Q: The target is the bacterial flagellar secretion chaperone FliS: MAYSNALSAYRETRIRTASQGQLVVMLYDEAVKQLDSALESLARTERDSRDPRFIEKINKSVVKAQEIVTELMASLDFDAGGEIASNLFSLYNWFNRELLQANIARDEKRIRAVRDQVDELRLAWHQAVAKTSAEASGKPSGGVNIAG

The starting design is an antibody Fv: VH: EVQLQESGPSLVKPSQTLSLTCSVTGDSSVAKSLSWIRKFPGNKLEYMGYIILLGFIYYHPSLKSRISITRDTSKNQHYLQLSSVTTEDTATYYCANFYGIYWGEGTLVTVSA VL: DIVLTQSPATLSVTPGDSVSLSCRASQSVGSDLHWYQQKSHESPRLLIKYAYILESGIPSRFSGSGSGTDFTLSINSVETEDFGMYFCQQRYSVNLTFGGGTKLEIK

Co-folded model of the target and the binder:
Amino acid sequence: MAYSNALSAYRETRIRTASQGQLVVMLYDEAVKQLDSALESLARTERDSRDPRFIEKINKSVVKAQEIVTELMASLDFDAGGEIASNLFSLYNWFNRELLQANIARDEKRIRAVRDQVDELRLAWHQAVAKTSAEASGKPSGGVNIAG
Amino acid sequence: EVQLQESGPSLVKPSQTLSLTCSVTGDSSVAKSLSWIRKFPGNKLEYMGYIILLGFIYYHPSLKSRISITRDTSKNQHYLQLSSVTTEDTATYYCANFYGIYWGEGTLVTVSA
Amino acid sequence: DIVLTQSPATLSVTPGDSVSLSCRASQSVGSDLHWYQQKSHESPRLLIKYAYILESGIPSRFSGSGSGTDFTLSINSVETEDFGMYFCQQRYSVNLTFGGGTKLEIK
Repeated sequence: MAYSNALSAYRETRIRTASQGQLVVMLYDEAVKQLDSALESLARTERDSRDPRFIEKINKSVVKAQEIVTELMASLDFDAGGEIASNLFSLYNWFNRELLQANIARDEKRIRAVRDQVDELRLAWHQAVAKTSAEASGKPSGGVNIAG
Repeated sequence: EVQLQESGPSLVKPSQTLSLTCSVTGDSSVAKSLSWIRKFPGNKLEYMGYIILLGFIYYHPSLKSRISITRDTSKNQHYLQLSSVTTEDTATYYCANFYGIYWGEGTLVTVSA
Repeated sequence: DIVLTQSPATLSVTPGDSVSLSCRASQSVGSDLHWYQQKSHESPRLLIKYAYILESGIPSRFSGSGSGTDFTLSINSVETEDFGMYFCQQRYSVNLTFGGGTKLEIK
């Protein structure tokens, strides 16, 4: 699979060509995708119980989502982001703990609850990046700050 | 067990401000992220805006200069204000949780002189 | 903005028929396309989320398919309770949009 290669290339391309905001958006898109993959695999496990291949897929997708959340957490700028960065840090920690517990329990509702909140942040970041790249003069209320 | 209910005036005069309240009863966690949607005569649905995680707010571009969405988490209420209304704002107004699982009953608001 | 075009505008059928409703997006929305039903004098009801996932409590005669720009809601063996409006919705972009709707009516 070329996914891990794309992430590595994006990081180096970010240094040279892509903005910090575009990296954040891509990470959120992928986190939601991985959680959706975990939820689909979980549904397949209910139909074909005890197939270890679906168990491995669930675990792999959840761990990938947790790694993405950890990368997002590591990219926070507390000086520039202030209270929003602190709130995101607490939320990212909760996501990772909740995903761990929910995955151990195979709890579809708890995994979906995390997925839905990651998706809400995804929309917020897409808007924040679009406003920043389209025009410098607008001041979005309640936007989030991420600095490299 | 979870109920959303819109309340406010059913008749508003042109140029006035339309003000609606969405009250949530039951599990208030489903209303943290909430949308306002309206249905025009002729069955056209429009997202007016939403408030989501961390209080981020989005307004439909066509309404951006006239709309305000706010919430009071201690009362489990959300508020919509639409200023400078015209007859073209006549619609049934809904609040719904952001994912569309729970909807209010809707309230018809007519704008006429 | 992402425009969702639903077709047909009206579909007249007899109970027991199987039908398909189309939704086409002006640009790719991945699988972030959702279907709602609205009967007369009722609020919208979520049927299908993420193109193909049936919402809890929705009868299995409903199904969804598609990705990218072309999506289909299928009803296998329409029942009298199914008549009403059907809307698609995308949540891919920050400006969430609905389609224009398809009216399913009795022939």

How does it sit?

A: All structures and outcomes here come from calculation, not experiment. Numbering runs sequentially along each chain, and residues not labelled heavy or light belong to the target. The Fv lies along the helix spanning R112 to Q127. Heavy CDR-H1, H2 and H3 converge on E120, with H2 also reaching L88 and L91, while the light chain meets R115, R122, L123 and E40.

Q: The first round is Y to E at heavy position 99, where the tyrosine rests against D116 and E120 and hydrogen-bonds to both. Is binding lower or higher?

A: Far lower, as predicted, and no reliable pose emerges. The mutation probably trades a well-fitted ring for a negative charge that both acids repel.

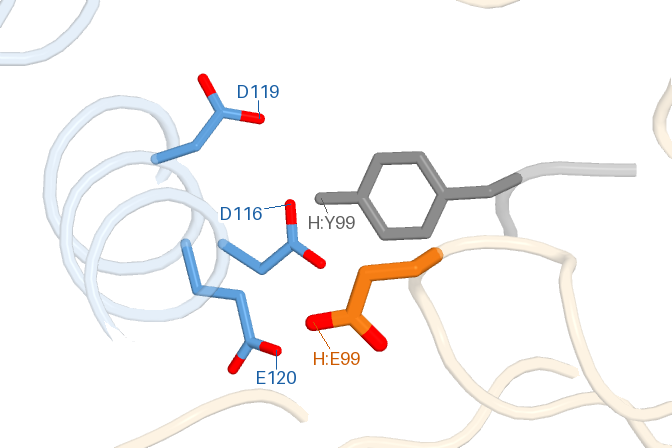
Heavy Y to E at position 99 near D116, D119 and E120, with the old side chain gray, the new one orange and target residues blue. Here and below, any dashes link polar atoms that lie close in one sampled model; the text follows the consensus of the predictions, so the two can differ.

Q: Heavy I52 leans on E120. True or false: I to A at position 52 would outperform the parent sequence.

A: False, it is predicted to underperform badly, with its placement uncertain. Alanine may be too small to support this part of CDR-H2 against the helix.

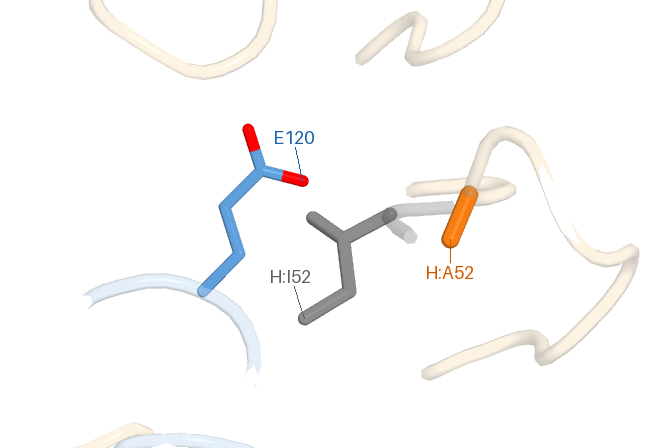
Heavy I to A at position 52, overlaid on the parent's pose beside E120.

Q: Light V94 sits against L123 and Q127. With V to S at position 94, is binding tightened or loosened?

A: Tightened, by the look of the prediction, so this becomes the parent sequence. The serine hydrogen-bonds to the backbone of L123, and heavy F56 gains contact with L121. A small hydroxyl group seems to suit this spot better than valine's methyls.

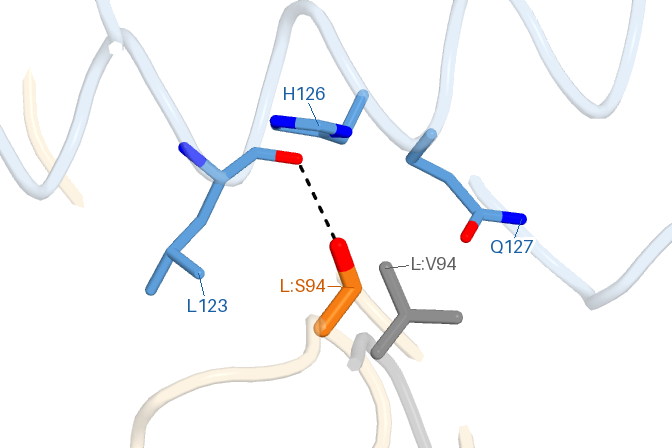
Light V to S at position 94, with L123, H126 and Q127.

Q: Light D32 lies near the similarly charged D119. How does D to L at position 32 change affinity?

A: It probably lowers it sharply, according to the model. Leucine only grazes V32, D36, R115 and R122 of the target, and light S94 loses its hydrogen bond, resting on Q127 instead. Removing the repulsion apparently cannot pay for a greasy side chain in mostly charged surroundings.

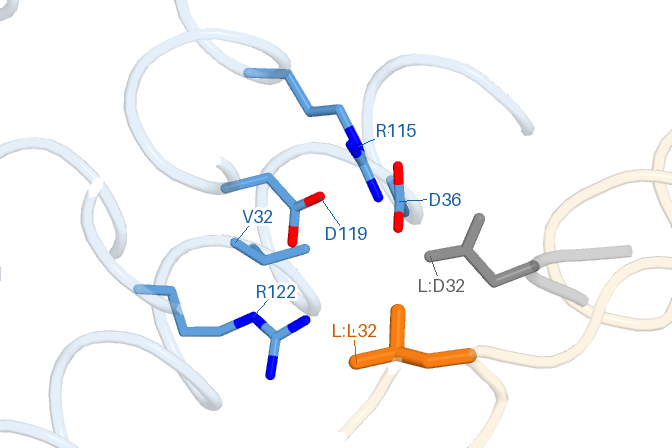
Light D to L at position 32, among the target's V32, D36, R115, D119 and R122.

Q: Heavy L53 nestles among L91, Q117, E120 and L121, its backbone hydrogen-bonded to E120. Does binding survive L to M at position 53 intact?

A: No, predicted binding weakens greatly, and the complex cannot be placed with confidence. The contacts do not explain so large a loss from so mild a change.

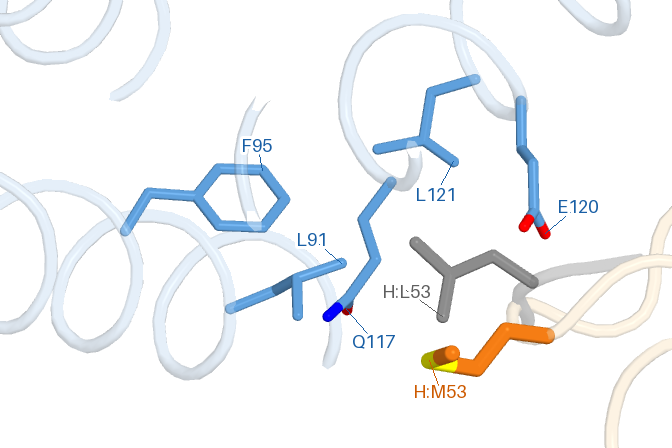
Heavy L to M at position 53, overlaid on the parent's pose with L91, F95, Q117, E120 and L121.

Q: Next come two heavy mutations: L to Q at position 53, in that same pocket, and Y to D at position 99, against D116 and E120. What do they do to binding?

A: They weaken it severely in the prediction, leaving no dependable pose. Aspartate may be repelled as glutamate seemed to be, and glutamine may be too polar for a leucine-lined pocket, but their effects cannot be separated.

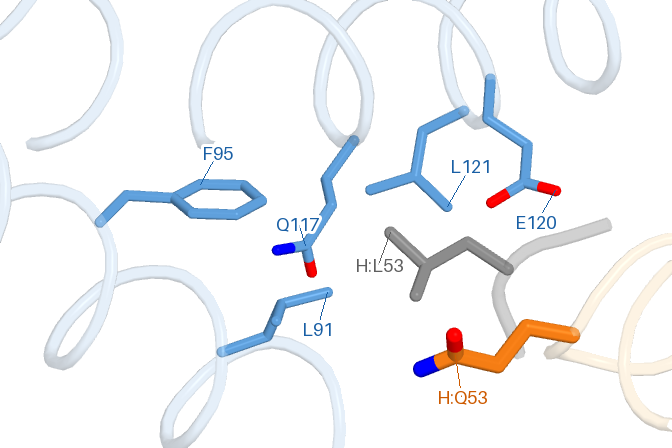
Heavy L to Q at position 53, with L91, F95, Q117, E120 and L121.

Q: Heavy S33 hydrogen-bonds to E120. Is binding lower or higher after S to R at position 33?

A: Higher, as computed, and the mutation joins the parent sequence. Arginine lies along E120 and forms a salt bridge with it, so the gain plausibly comes from meeting this central acid with an opposite charge.

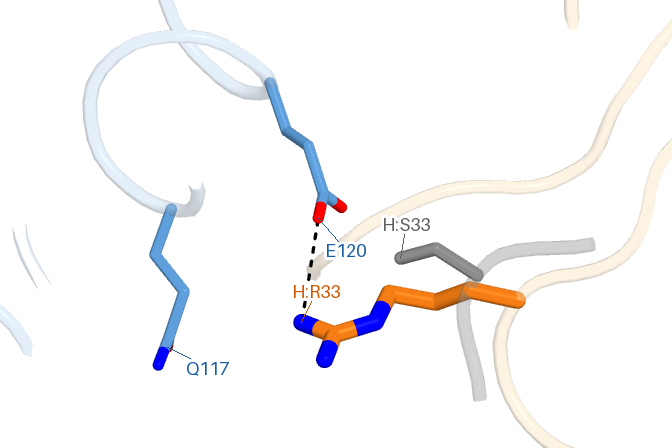
Heavy S to R at position 33, with Q117 and E120.

Q: Heavy Y50 only brushes L123. True or false: Y to L at position 50 would outperform the parent sequence.

A: False, it is expected to fall far behind, without a trustworthy pose. So faint a contact cannot account for that; perhaps the ring braces neighbouring binder loops.

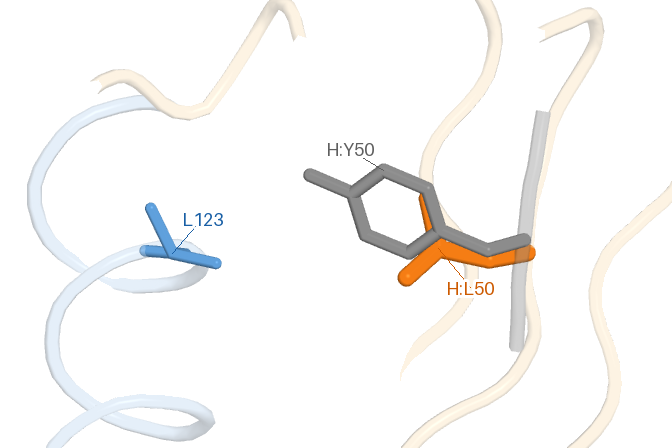
Heavy Y to L at position 50, near L123.

Q: Light D32 now pairs with R115 while still close to D119, and the backbone of light Y92 hydrogen-bonds to R122. With D to S at position 32 and Y to W at position 92, is binding tightened or loosened?

A: Tightened, the model suggests, and both are carried forward. Serine hydrogen-bonds to R115 without putting a charge beside D119. Tryptophan keeps the backbone bond and spreads over the target's D29, V32, K33 and R122. Less repulsion and more buried surface could each help, though neither mutation is tested alone.

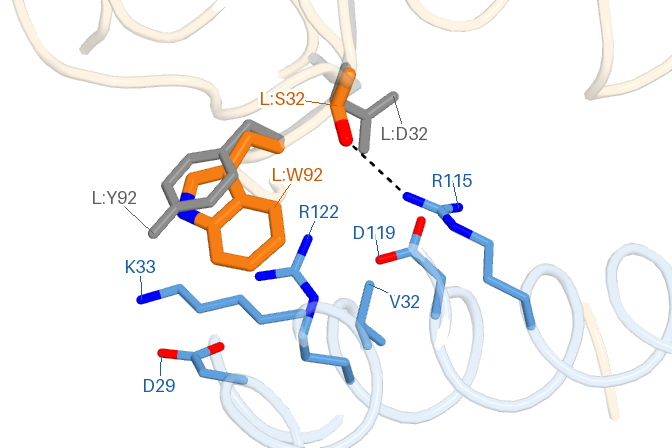
Light Y to W at position 92 and D to S at position 32, with the target's D29, V32, K33, R115, D119 and R122.

Q: Heavy L54 covers N87, L88 and L91. How does L to F at position 54 change affinity?

A: It probably leaves predicted affinity unchanged, so the parent sequence stands. Phenylalanine adds contact with L121 and a backbone hydrogen bond to A147, but heavy L53 lets go of L91 and heavy F98 of E120. Gains and losses seem to cancel.

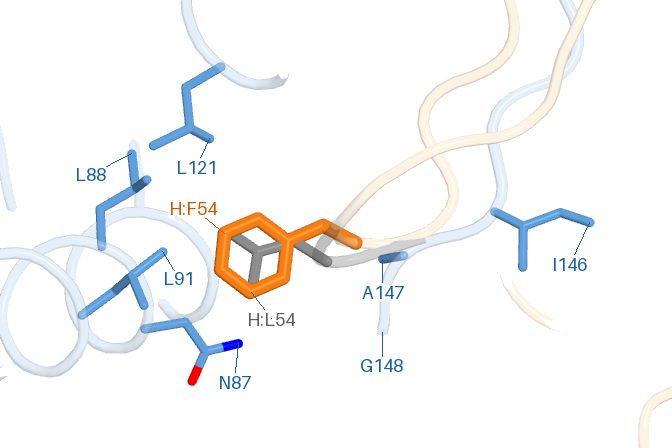
Heavy L to F at position 54, with N87, L88, L91, L121 and I146 to G148.

Q: Heavy L53 still contacts L91, Q117, E120 and L121. Does binding survive L to M at position 53 intact in the current parent sequence?

A: Yes, essentially intact in this prediction, though leucine stays. Methionine reproduces leucine's contacts, while heavy L54 slips off N87. Since the same mutation fared so poorly earlier, the mutations adopted in between may have made the interface more forgiving.

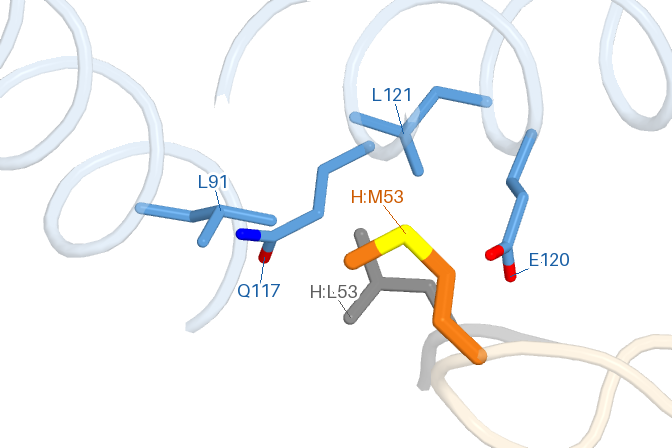
Heavy L to M at position 53, with L91, Q117, E120 and L121.

Q: Heavy F98 presses on E120 and L123. What does F to L at position 98 do to binding?

A: It weakens computed binding greatly. Leucine reaches only E120. Light S32 and S94 lose their hydrogen bonds and light W92 leaves the target's V32, despite new contacts from heavy L54 to L121 and light S94 to L123. The ring may help hold both chains in register on the helix.

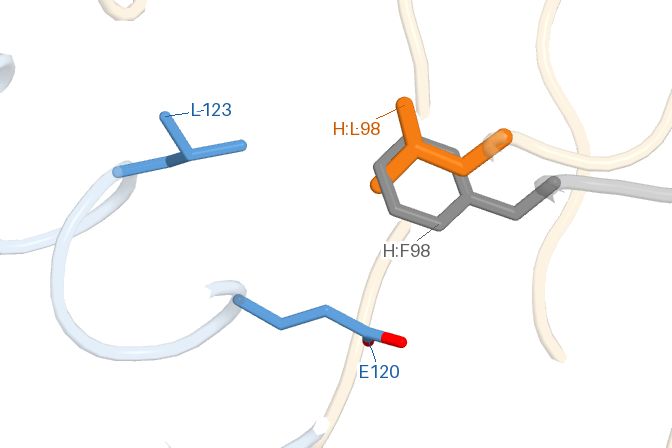
Heavy F to L at position 98, with E120 and L123.

Q: Heavy I101 has no lasting contact with the target. Is binding lower or higher after I to T at position 101?

A: Neither; the prediction is essentially the same, and the mutation is not kept. Threonine also stays clear of the target, which likely explains the indifference.

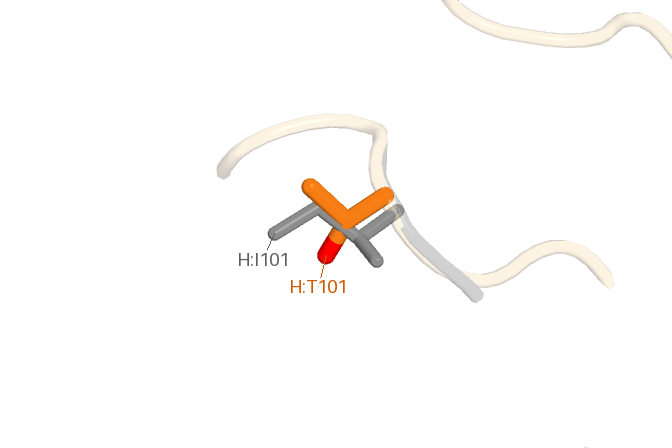
Heavy I to T at position 101, with no target residue near enough to draw.

Q: Heavy I57 lies along N145, I146 and A147 in the target's tail, with backbone hydrogen bonds to N145 and Q127. True or false: I to K at position 57 would outperform the parent sequence.

A: False, the two are predicted to roughly tie, so isoleucine remains. Lysine keeps only the bond to Q127, and heavy I51 loses A147. These tail contacts apparently contribute little.

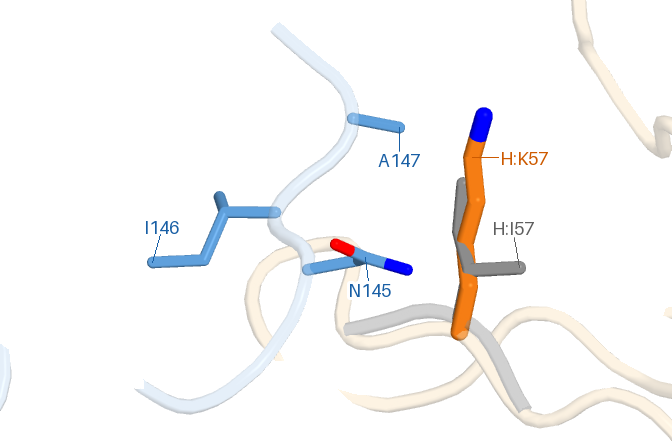
Heavy I to K at position 57, with N145, I146 and A147.

Q: Light Y52 rests on E40, and light S93 skims L123. With Y to A at position 52 and S to R at position 93, is binding tightened or loosened?

A: Loosened, going by the prediction. Alanine makes no stable contact, and arginine merely brushes L123 and H126. Light S32 also loses its bond to R115, and light W92 its contact with the target's V32. Either mutation might be unsettling the light chain.

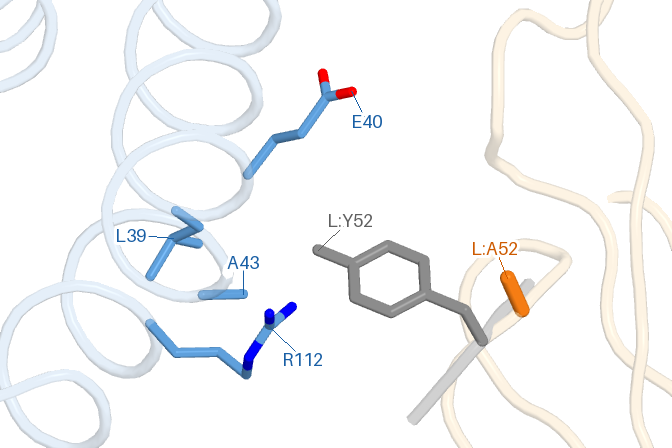
Light Y to A at position 52, with L39, E40, A43 and R112.

Q: Which design is best overall?

A: The one combining heavy R33 with light S32, W92 and S94. It is predicted to bind far better than the start, with a confidently modelled interface.

Its sequence is: VH: EVQLQESGPSLVKPSQTLSLTCSVTGDSSVAKRLSWIRKFPGNKLEYMGYIILLGFIYYHPSLKSRISITRDTSKNQHYLQLSSVTTEDTATYYCANFYGIYWGEGTLVTVSA VL: DIVLTQSPATLSVTPGDSVSLSCRASQSVGSSLHWYQQKSHESPRLLIKYAYILESGIPSRFSGSGSGTDFTLSINSVETEDFGMYFCQQRWSSNLTFGGGTKLEIK

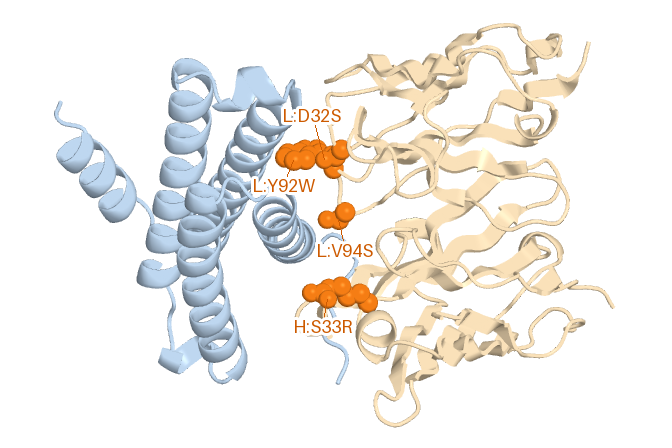
The final complex, with the target pale blue, the binder pale orange and side chains that differ from the start as orange spheres.

Q: What does this target want from a binder?

A: The predictions favor surrounding E120 with a positive charge at heavy 33, aromatic rings at heavy 98 and 99, and isoleucine at heavy 52. They favor hydrophobic side chains at heavy 53 and 54, facing L88, L91 and L121, and keeping heavy Y50. On the light chain they favor serine at 94 for the L123 backbone, serine at 32 together with tryptophan at 92, and leaving Y52 and S93 as they are. Heavy 57 and 101 appear tolerant. They disfavor acids facing D116 and E120, leucine at light 32, and smaller side chains at heavy 50, 52 or 98.